# Shaping a minibinder against a CdiI immunity protein

A tyrosine on the target's surface meets two arginines and a phenylalanine of the starting design, an 81-residue minibinder. The target is a CdiI immunity protein domain-containing protein from Tatumella ptyseos. Every structure and effect described here is computed, and nothing is measured in a lab.

Target sequence: MLSTTHIDIMIEGSLNQDFDYITGTETIDDAIDIYTKGLATQDHQDLKKEVLAFLCSDDSTIKSEFKTRYFNYFSPEEGKGLLLRVLEGLEKAEQK

Starting binder: GVSRKDLRDLYFDMQQEGVGDPEKKLVIALLFRFVFKEKLPPLEAVDKFEEEQLSGVKKGVSPEIVKEAADLARERIRELQ

Predicted structure:
């Protein structure tokens, strides 16, 4: 089973239907950058580990797991792209 | 009352208190997601969230952490009113 606690925190708390209000941004891309830049080091590394583990699955598994967990927030088709974009934001925050 | 901006600011303040405690951070995220979505006054929304979580609707979340987060949120919301 995938560990998704930090992904759940991100989506439930910030990257949901109210993301623009919560993050102060107009686009999900900007919301992702704000979120990933603002993480404390421990949370950053734990989220990255979870995202990488999730992305290690094949595409059909990613889609089905995303549907099971986050169907109220994003379509299953968006799941892999969202996780890849979050990984990009995490890596950008590392480059200071 | 308490504005939506005040609640957003409170959410992030409480998330900072949960650094290193992912179960606490998850409960705080779920609590504020519920508060933001509900059409109830914030204190009533917190009470309803706590009641639903303690009834066992969502497993894997410690009742002690749910009570702790709800109590903290109520304390902070009352200070804002």
């Amino acid at each position: 089973m995938l560990s998704t606690t930090h992904i759940d925190i991100m989506i439930e708390g910030s990257l949901n239907q109210d993301f623009d209000y919560i993050t102060g941004t107009e686009t999900i891309d900007d919301a992702i950058d704000i979120y990933t830049k603002g993480l404390a080091t421990q949370d950053h590394q734990d989220l990255k580990k979870e995202v990488l583990a999730f992305l290690c699955s094949d595409d059909s598994t990613i889609k089905s797991e995303f549907k099971t967990r986050y169907f109220n927030y994003f379509s299953p088709e968006e799941g892999k792209g969202l996780l890849l974009r979050v990984l990009e934001g995490l890596e950008k925050a590392e480059q200071k | 009352g308490v504005s939506r901006k005040d609640l957003r600011d409170l959410y992030f303040d409480m998330q900072q208190e949960g650094v290193g405690d992912p179960e606490k951070k998850l409960v705080i995220a779920l609590l504020f997601r519920f508060v933001f979505k509900e059409k109830l006054p914030p204190l009533e929304a917190v009470d309803k969230f706590e009641e639903e979580q303690l009834s066992g609707v969502k497993k894997g979340v410690s009742p002690e952490i749910v009570k702790e987060a709800a109590d903290l949120a109520r304390e902070r919301i009352r200070e804002l009113q």

Binder helix 1 runs past that tyrosine, target Y21, and its neighbor I22, while helix 2 lies along target I9 and E12. Mutations always refer to the binder, and each variant is built on the current lead.

## The end of helix 1 and the middle of helix 2

G18L greatly improves predicted binding over the start. Neither residue touches the target steadily. Nearby, binder Q16 gains a hydrogen bond to the backbone of target G38 and binder V19 packs against target D43, while binder K25 and A29 lose some packing. Leucine favors a helix more than glycine does, so it may steady the end of helix 1. This variant becomes the lead.

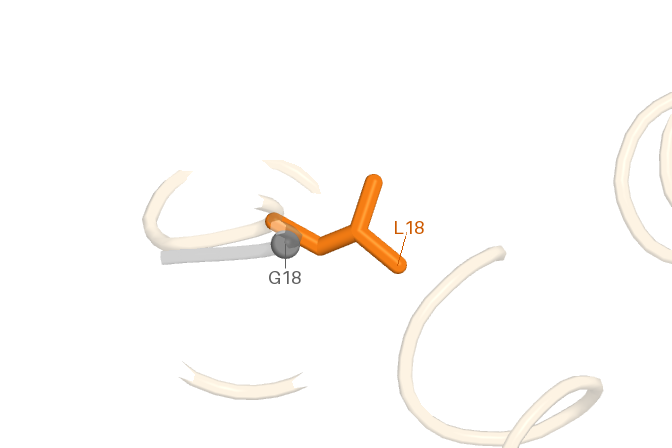
G18L, with no target residue near enough to draw; close-ups show old side chains in gray, new ones in orange and target residues in blue. These views use one predicted model apiece and draw its polar contacts as dashes; the text counts only contacts that most of the models share.

L30R scores as a better binder than the current lead. Leucine only rests against target E12. Arginine keeps that packing and adds a salt bridge, probably a better match for an acidic neighbor. The mutation is carried forward.

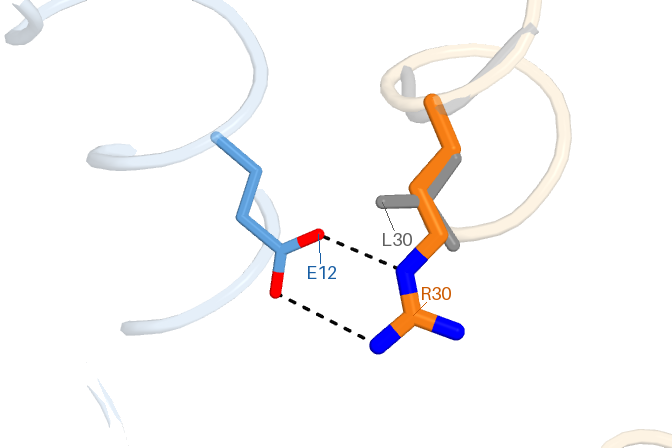
L30R beside target E12.

## The two flanks around target I9 and G38

With Q16W, P22L and L26Y together, modelled binding is sharply diminished, and no reliable pose emerges. The lead's Q16 bonds to target G38, its P22 grazes target T5, H6 and I9, and its L26 lies on target T5, D8 and I9. All three replacements add bulk, but their effects cannot be separated.

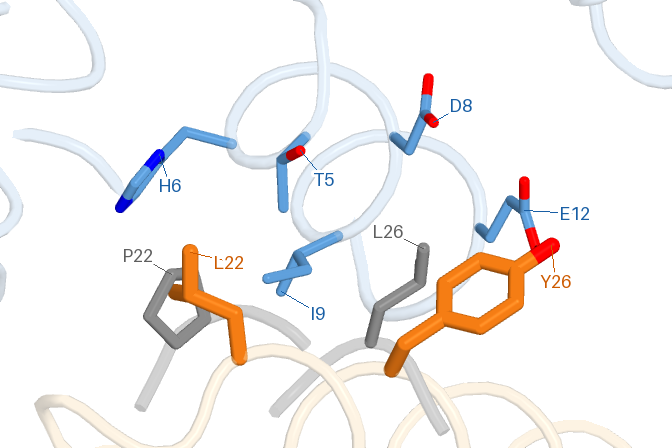
L26Y and P22L near target T5, H6, D8, I9 and E12.

Judged against the current lead, the Q16F variant's predicted hold is neither firmer nor looser. Phenylalanine gives up the hydrogen bond to target G38 and packs on target Y35, G38 and L39. Binder Y11 gains hydrogen bonds, while binder V19 and R33 each lose a contact. The trade appears even, and the lead keeps Q16.

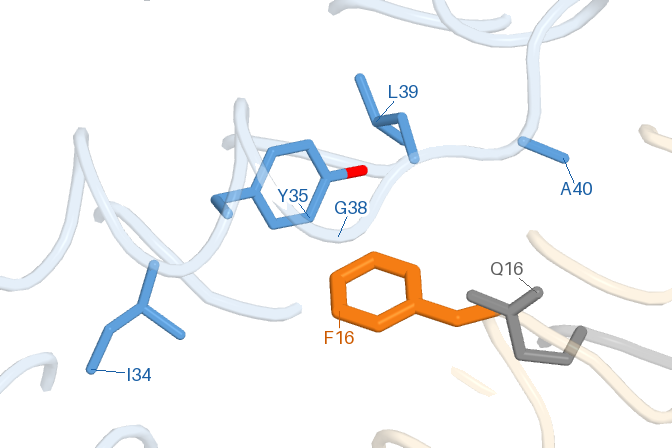
Q16F near target I34, Y35, G38, L39 and A40.

## The face of helix 2

A29H is expected to weaken binding severely. Alanine sits against target I9, and with histidine the complex cannot be placed confidently. The ring is probably too large for the gap between the helices.

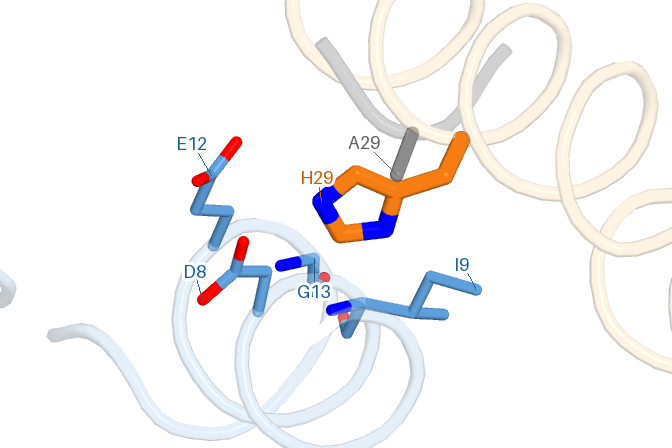
A29H facing target D8, I9, E12 and G13.

For L26K, computed binding deteriorates steeply. Lysine still packs on target D8 and I9 and even forms a salt bridge with D8, but it leaves target T5, and binder R30 stops packing on target E12. The new charge pair apparently cannot replace the fit of a branched, nonpolar side chain.

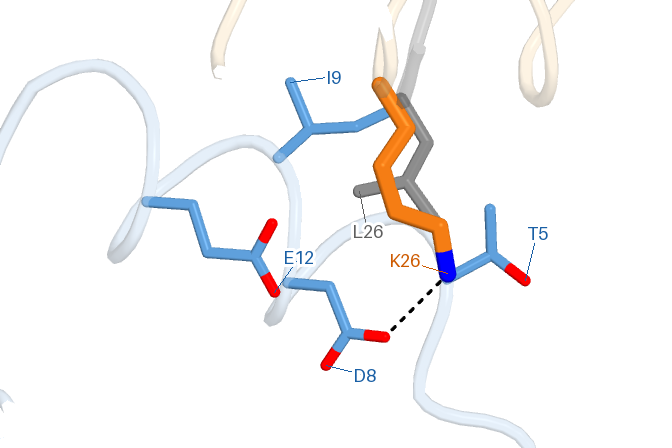
L26K among target T5, D8, I9 and E12.

P22E also comes out far worse in prediction. Where proline barely reaches the target, glutamate packs on target T5 and H6 and hydrogen-bonds to H6. However, it brings a negative charge close to target D43 and D46. Repulsion may contribute, as may the loss of proline's rigidity at the start of helix 2.

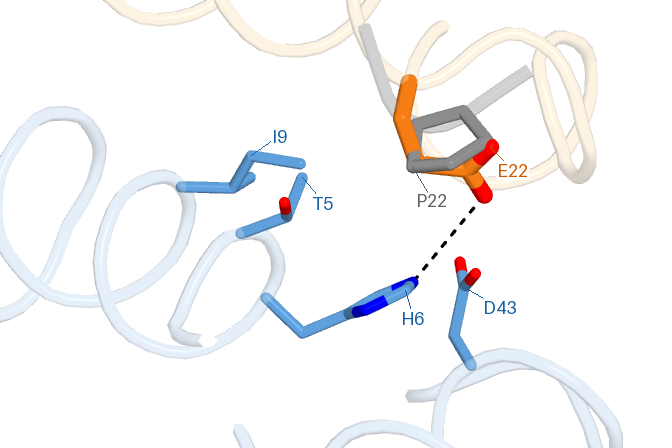
P22E near target T5, H6, I9 and D43.

## The patch at target Y21 and I22

In the F36L mutant, modelled binding is greatly reduced. Phenylalanine covers both target Y21 and I22, whereas leucine reaches only I22. Binder Y11 gains hydrogen bonds, but binder Y11, F12 and L26 each lose a packing contact. The broad ring seems to help seat the whole interface.

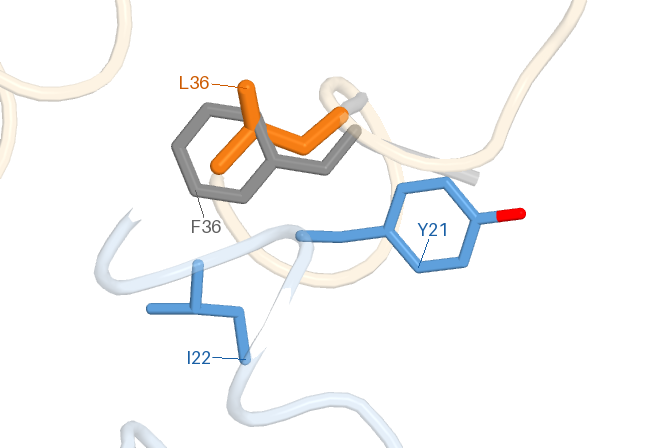
F36L beside target Y21 and I22, with the old binder laid onto the new pose.

## Around target E12 and D18

Combining G20N, R30E and K37L leaves the predicted hold much looser, with no dependable pose. Binder G20 only brushes target Q42, but R30 and K37 form salt bridges with target E12 and D18, respectively. Removing both positive charges and placing an acid opposite E12 is a plausible cause, though no single mutation is isolated.

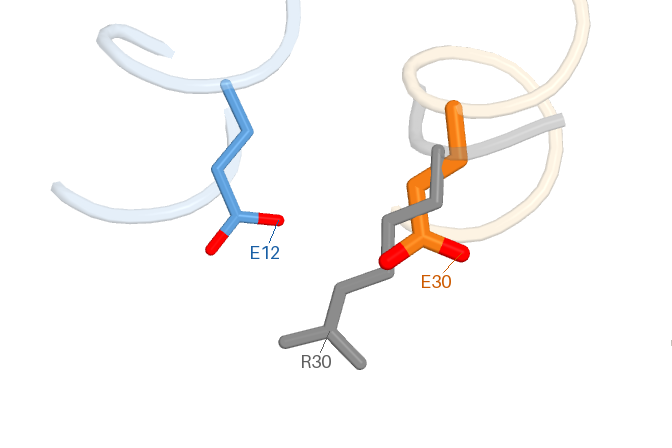
R30E opposite target E12.

L26V, A29T and R30L together are expected to weaken binding greatly, and the pose is again uncertain. They shorten the side chain lying on target T5, D8 and I9, enlarge the alanine against I9, and remove the bridge to target E12. Valine and threonine also suit helices less well, so several causes are possible.

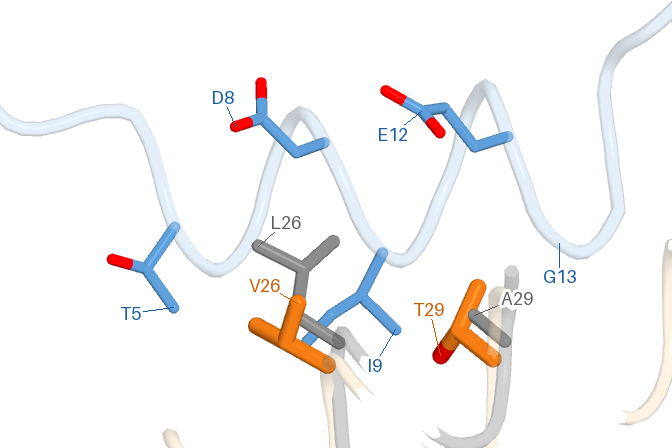
L26V and A29T along target T5, D8, I9, E12 and G13.

## Target G13 and its surroundings

With Y11T, computed binding falls sharply and no clear pose remains. The tyrosine lies over target G13, where the lack of a side chain lets a ring approach the backbone. Threonine probably cannot cover that surface.

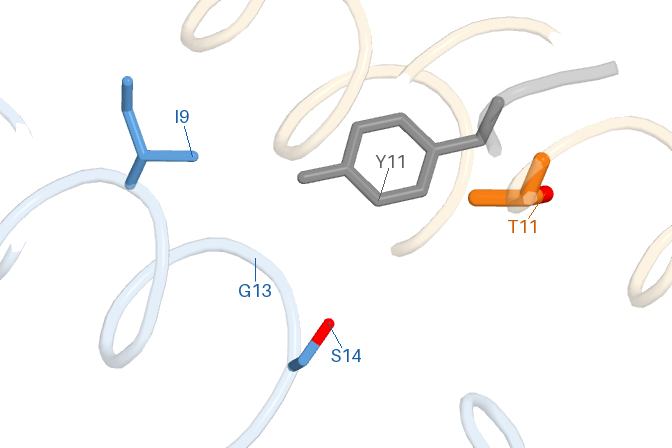
Y11T near target I9, G13 and S14.

The variant carrying Y11L, V19H and A29D rates far below the current lead in predicted binding and has no settled pose. It removes the ring from target G13, replaces a valine touching target A40, Q42 and D43, and puts a charge against nonpolar target I9. Any of these could be responsible.

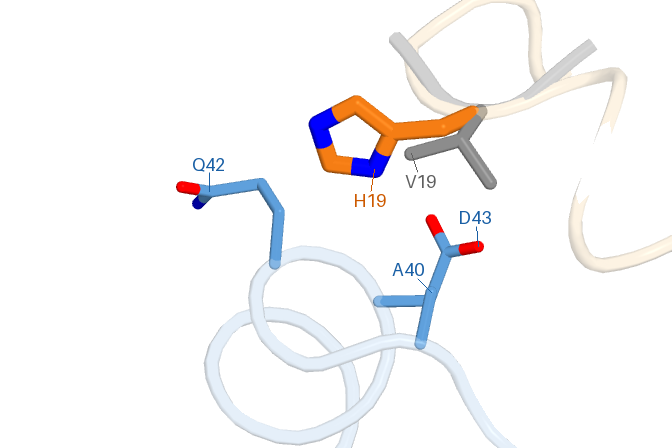
V19H beside target A40, Q42 and D43.

## Along helix 2 again

P22F strongly diminishes modelled binding. Proline's light touch on target T5, H6 and I9 gives way to a complex that cannot be reliably placed. Since both an acid and an aromatic fare poorly here, proline's compact shape or backbone constraint may matter more than its contacts.

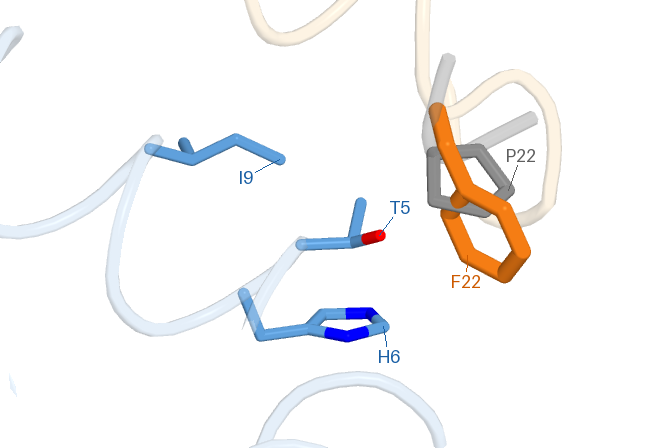
P22F near target T5, H6 and I9.

Y11R, K25L and R33F together give a far looser predicted hold and no trustworthy pose. Besides taking the ring off target G13, they remove two salt bridges, from binder K25 to target D43 and from binder R33 to target D18. The loss fits a preference for positive partners at these acids, but changing Y11 could be enough.

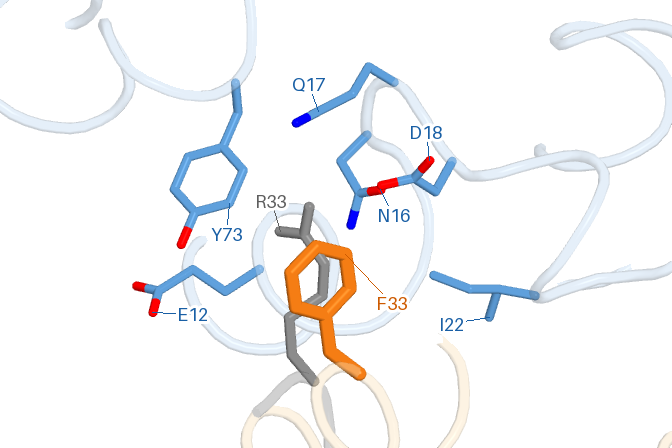
R33F among target E12, N16, Q17, D18, I22 and Y73.

A29L is expected to weaken binding substantially. Leucine touches target I9, E12 and G13, where alanine touches only I9, and new contacts appear elsewhere. Yet binder R4 stops packing on target Y21, binder R8 loses its bond to that residue's backbone, and binder Y11 no longer packs on target G13. As with histidine, bulk seems to be the trouble, here apparently prying helix 1 out of place.

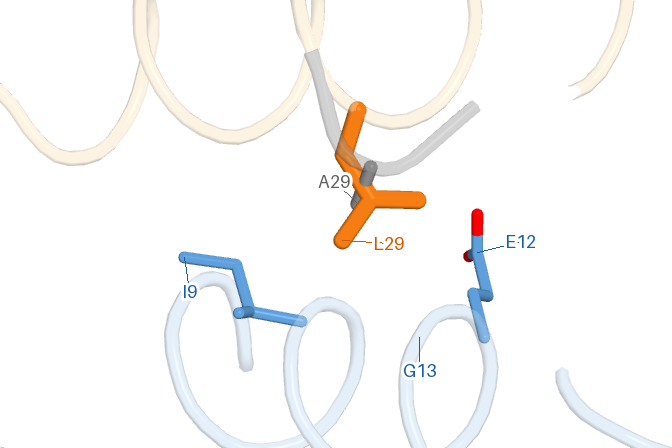
A29L against target I9, E12 and G13.

## The turn between the helices

With Q16F, G20K and K24I together, predicted binding improves over the current lead. F16 again trades the hydrogen bond for packing on target Y35, G38 and L39, and binder Y11 again bonds to target S14 and the G13 backbone. Binder V19, R30 and R33 each lose some packing. K20 drops glycine's faint contact with target Q42, and position 24 has no steady contact before or after.

Because Q16F alone is about neutral, the gain seems to need at least one of the other mutations, though the contacts do not show why. All three are kept.

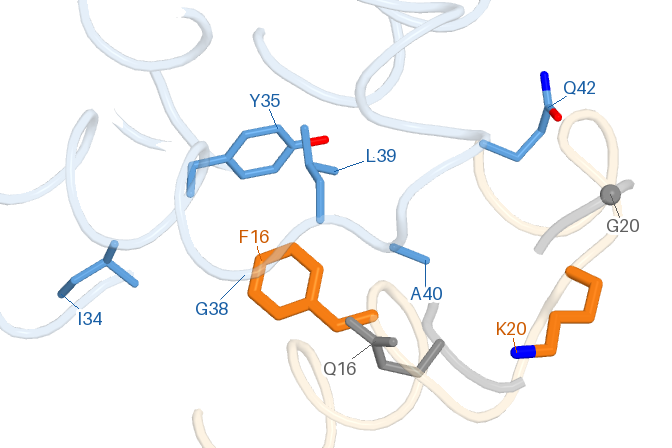
Q16F and G20K near target I34, Y35, G38, L39, A40 and Q42.

## What the target asks of a binder

The best design carries Q16F, G18L, G20K, K24I and L30R. It has a confidently modelled interface and is predicted to bind far better than the start.

Final binder: GVSRKDLRDLYFDMQFELVKDPEIKLVIARLFRFVFKEKLPPLEAVDKFEEEQLSGVKKGVSPEIVKEAADLARERIRELQ

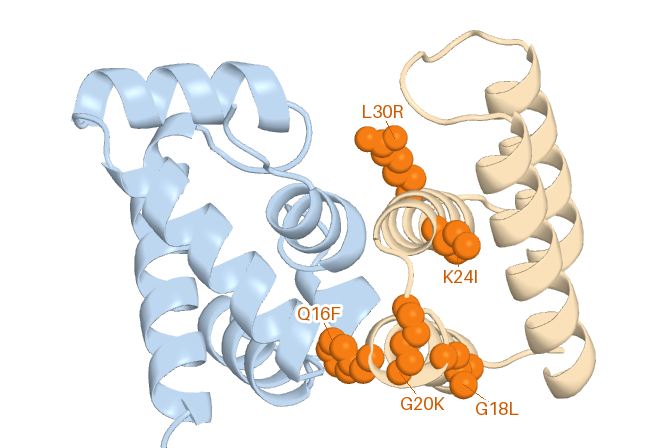
The final complex, with the target in pale blue, the binder in pale orange and side chains that differ from the start as orange spheres.

The predictions favor aromatic rings at binder position 11, over target G13, and at 36, across target Y21 and I22. Binder R4, R8 and F12 complete that patch, though none is varied. Along target I9, the preference is for proline at binder position 22, leucine at 26 and a small alanine at 29.

Positive side chains appear to suit the surrounding acids. Binder R30 pairs with target E12, binder K25 with target D43, and binder R33 and K37 with target D18, although only R30 is tested alone. Around the turn, the predictions favor leucine over glycine at binder position 18, while position 16 accepts glutamine or phenylalanine.

They argue against bulk at binder position 29, replacing P22, charge at 26 and smaller side chains at 11 or 36. An added contact or salt bridge is not expected to help if it unsettles the rest of the interface.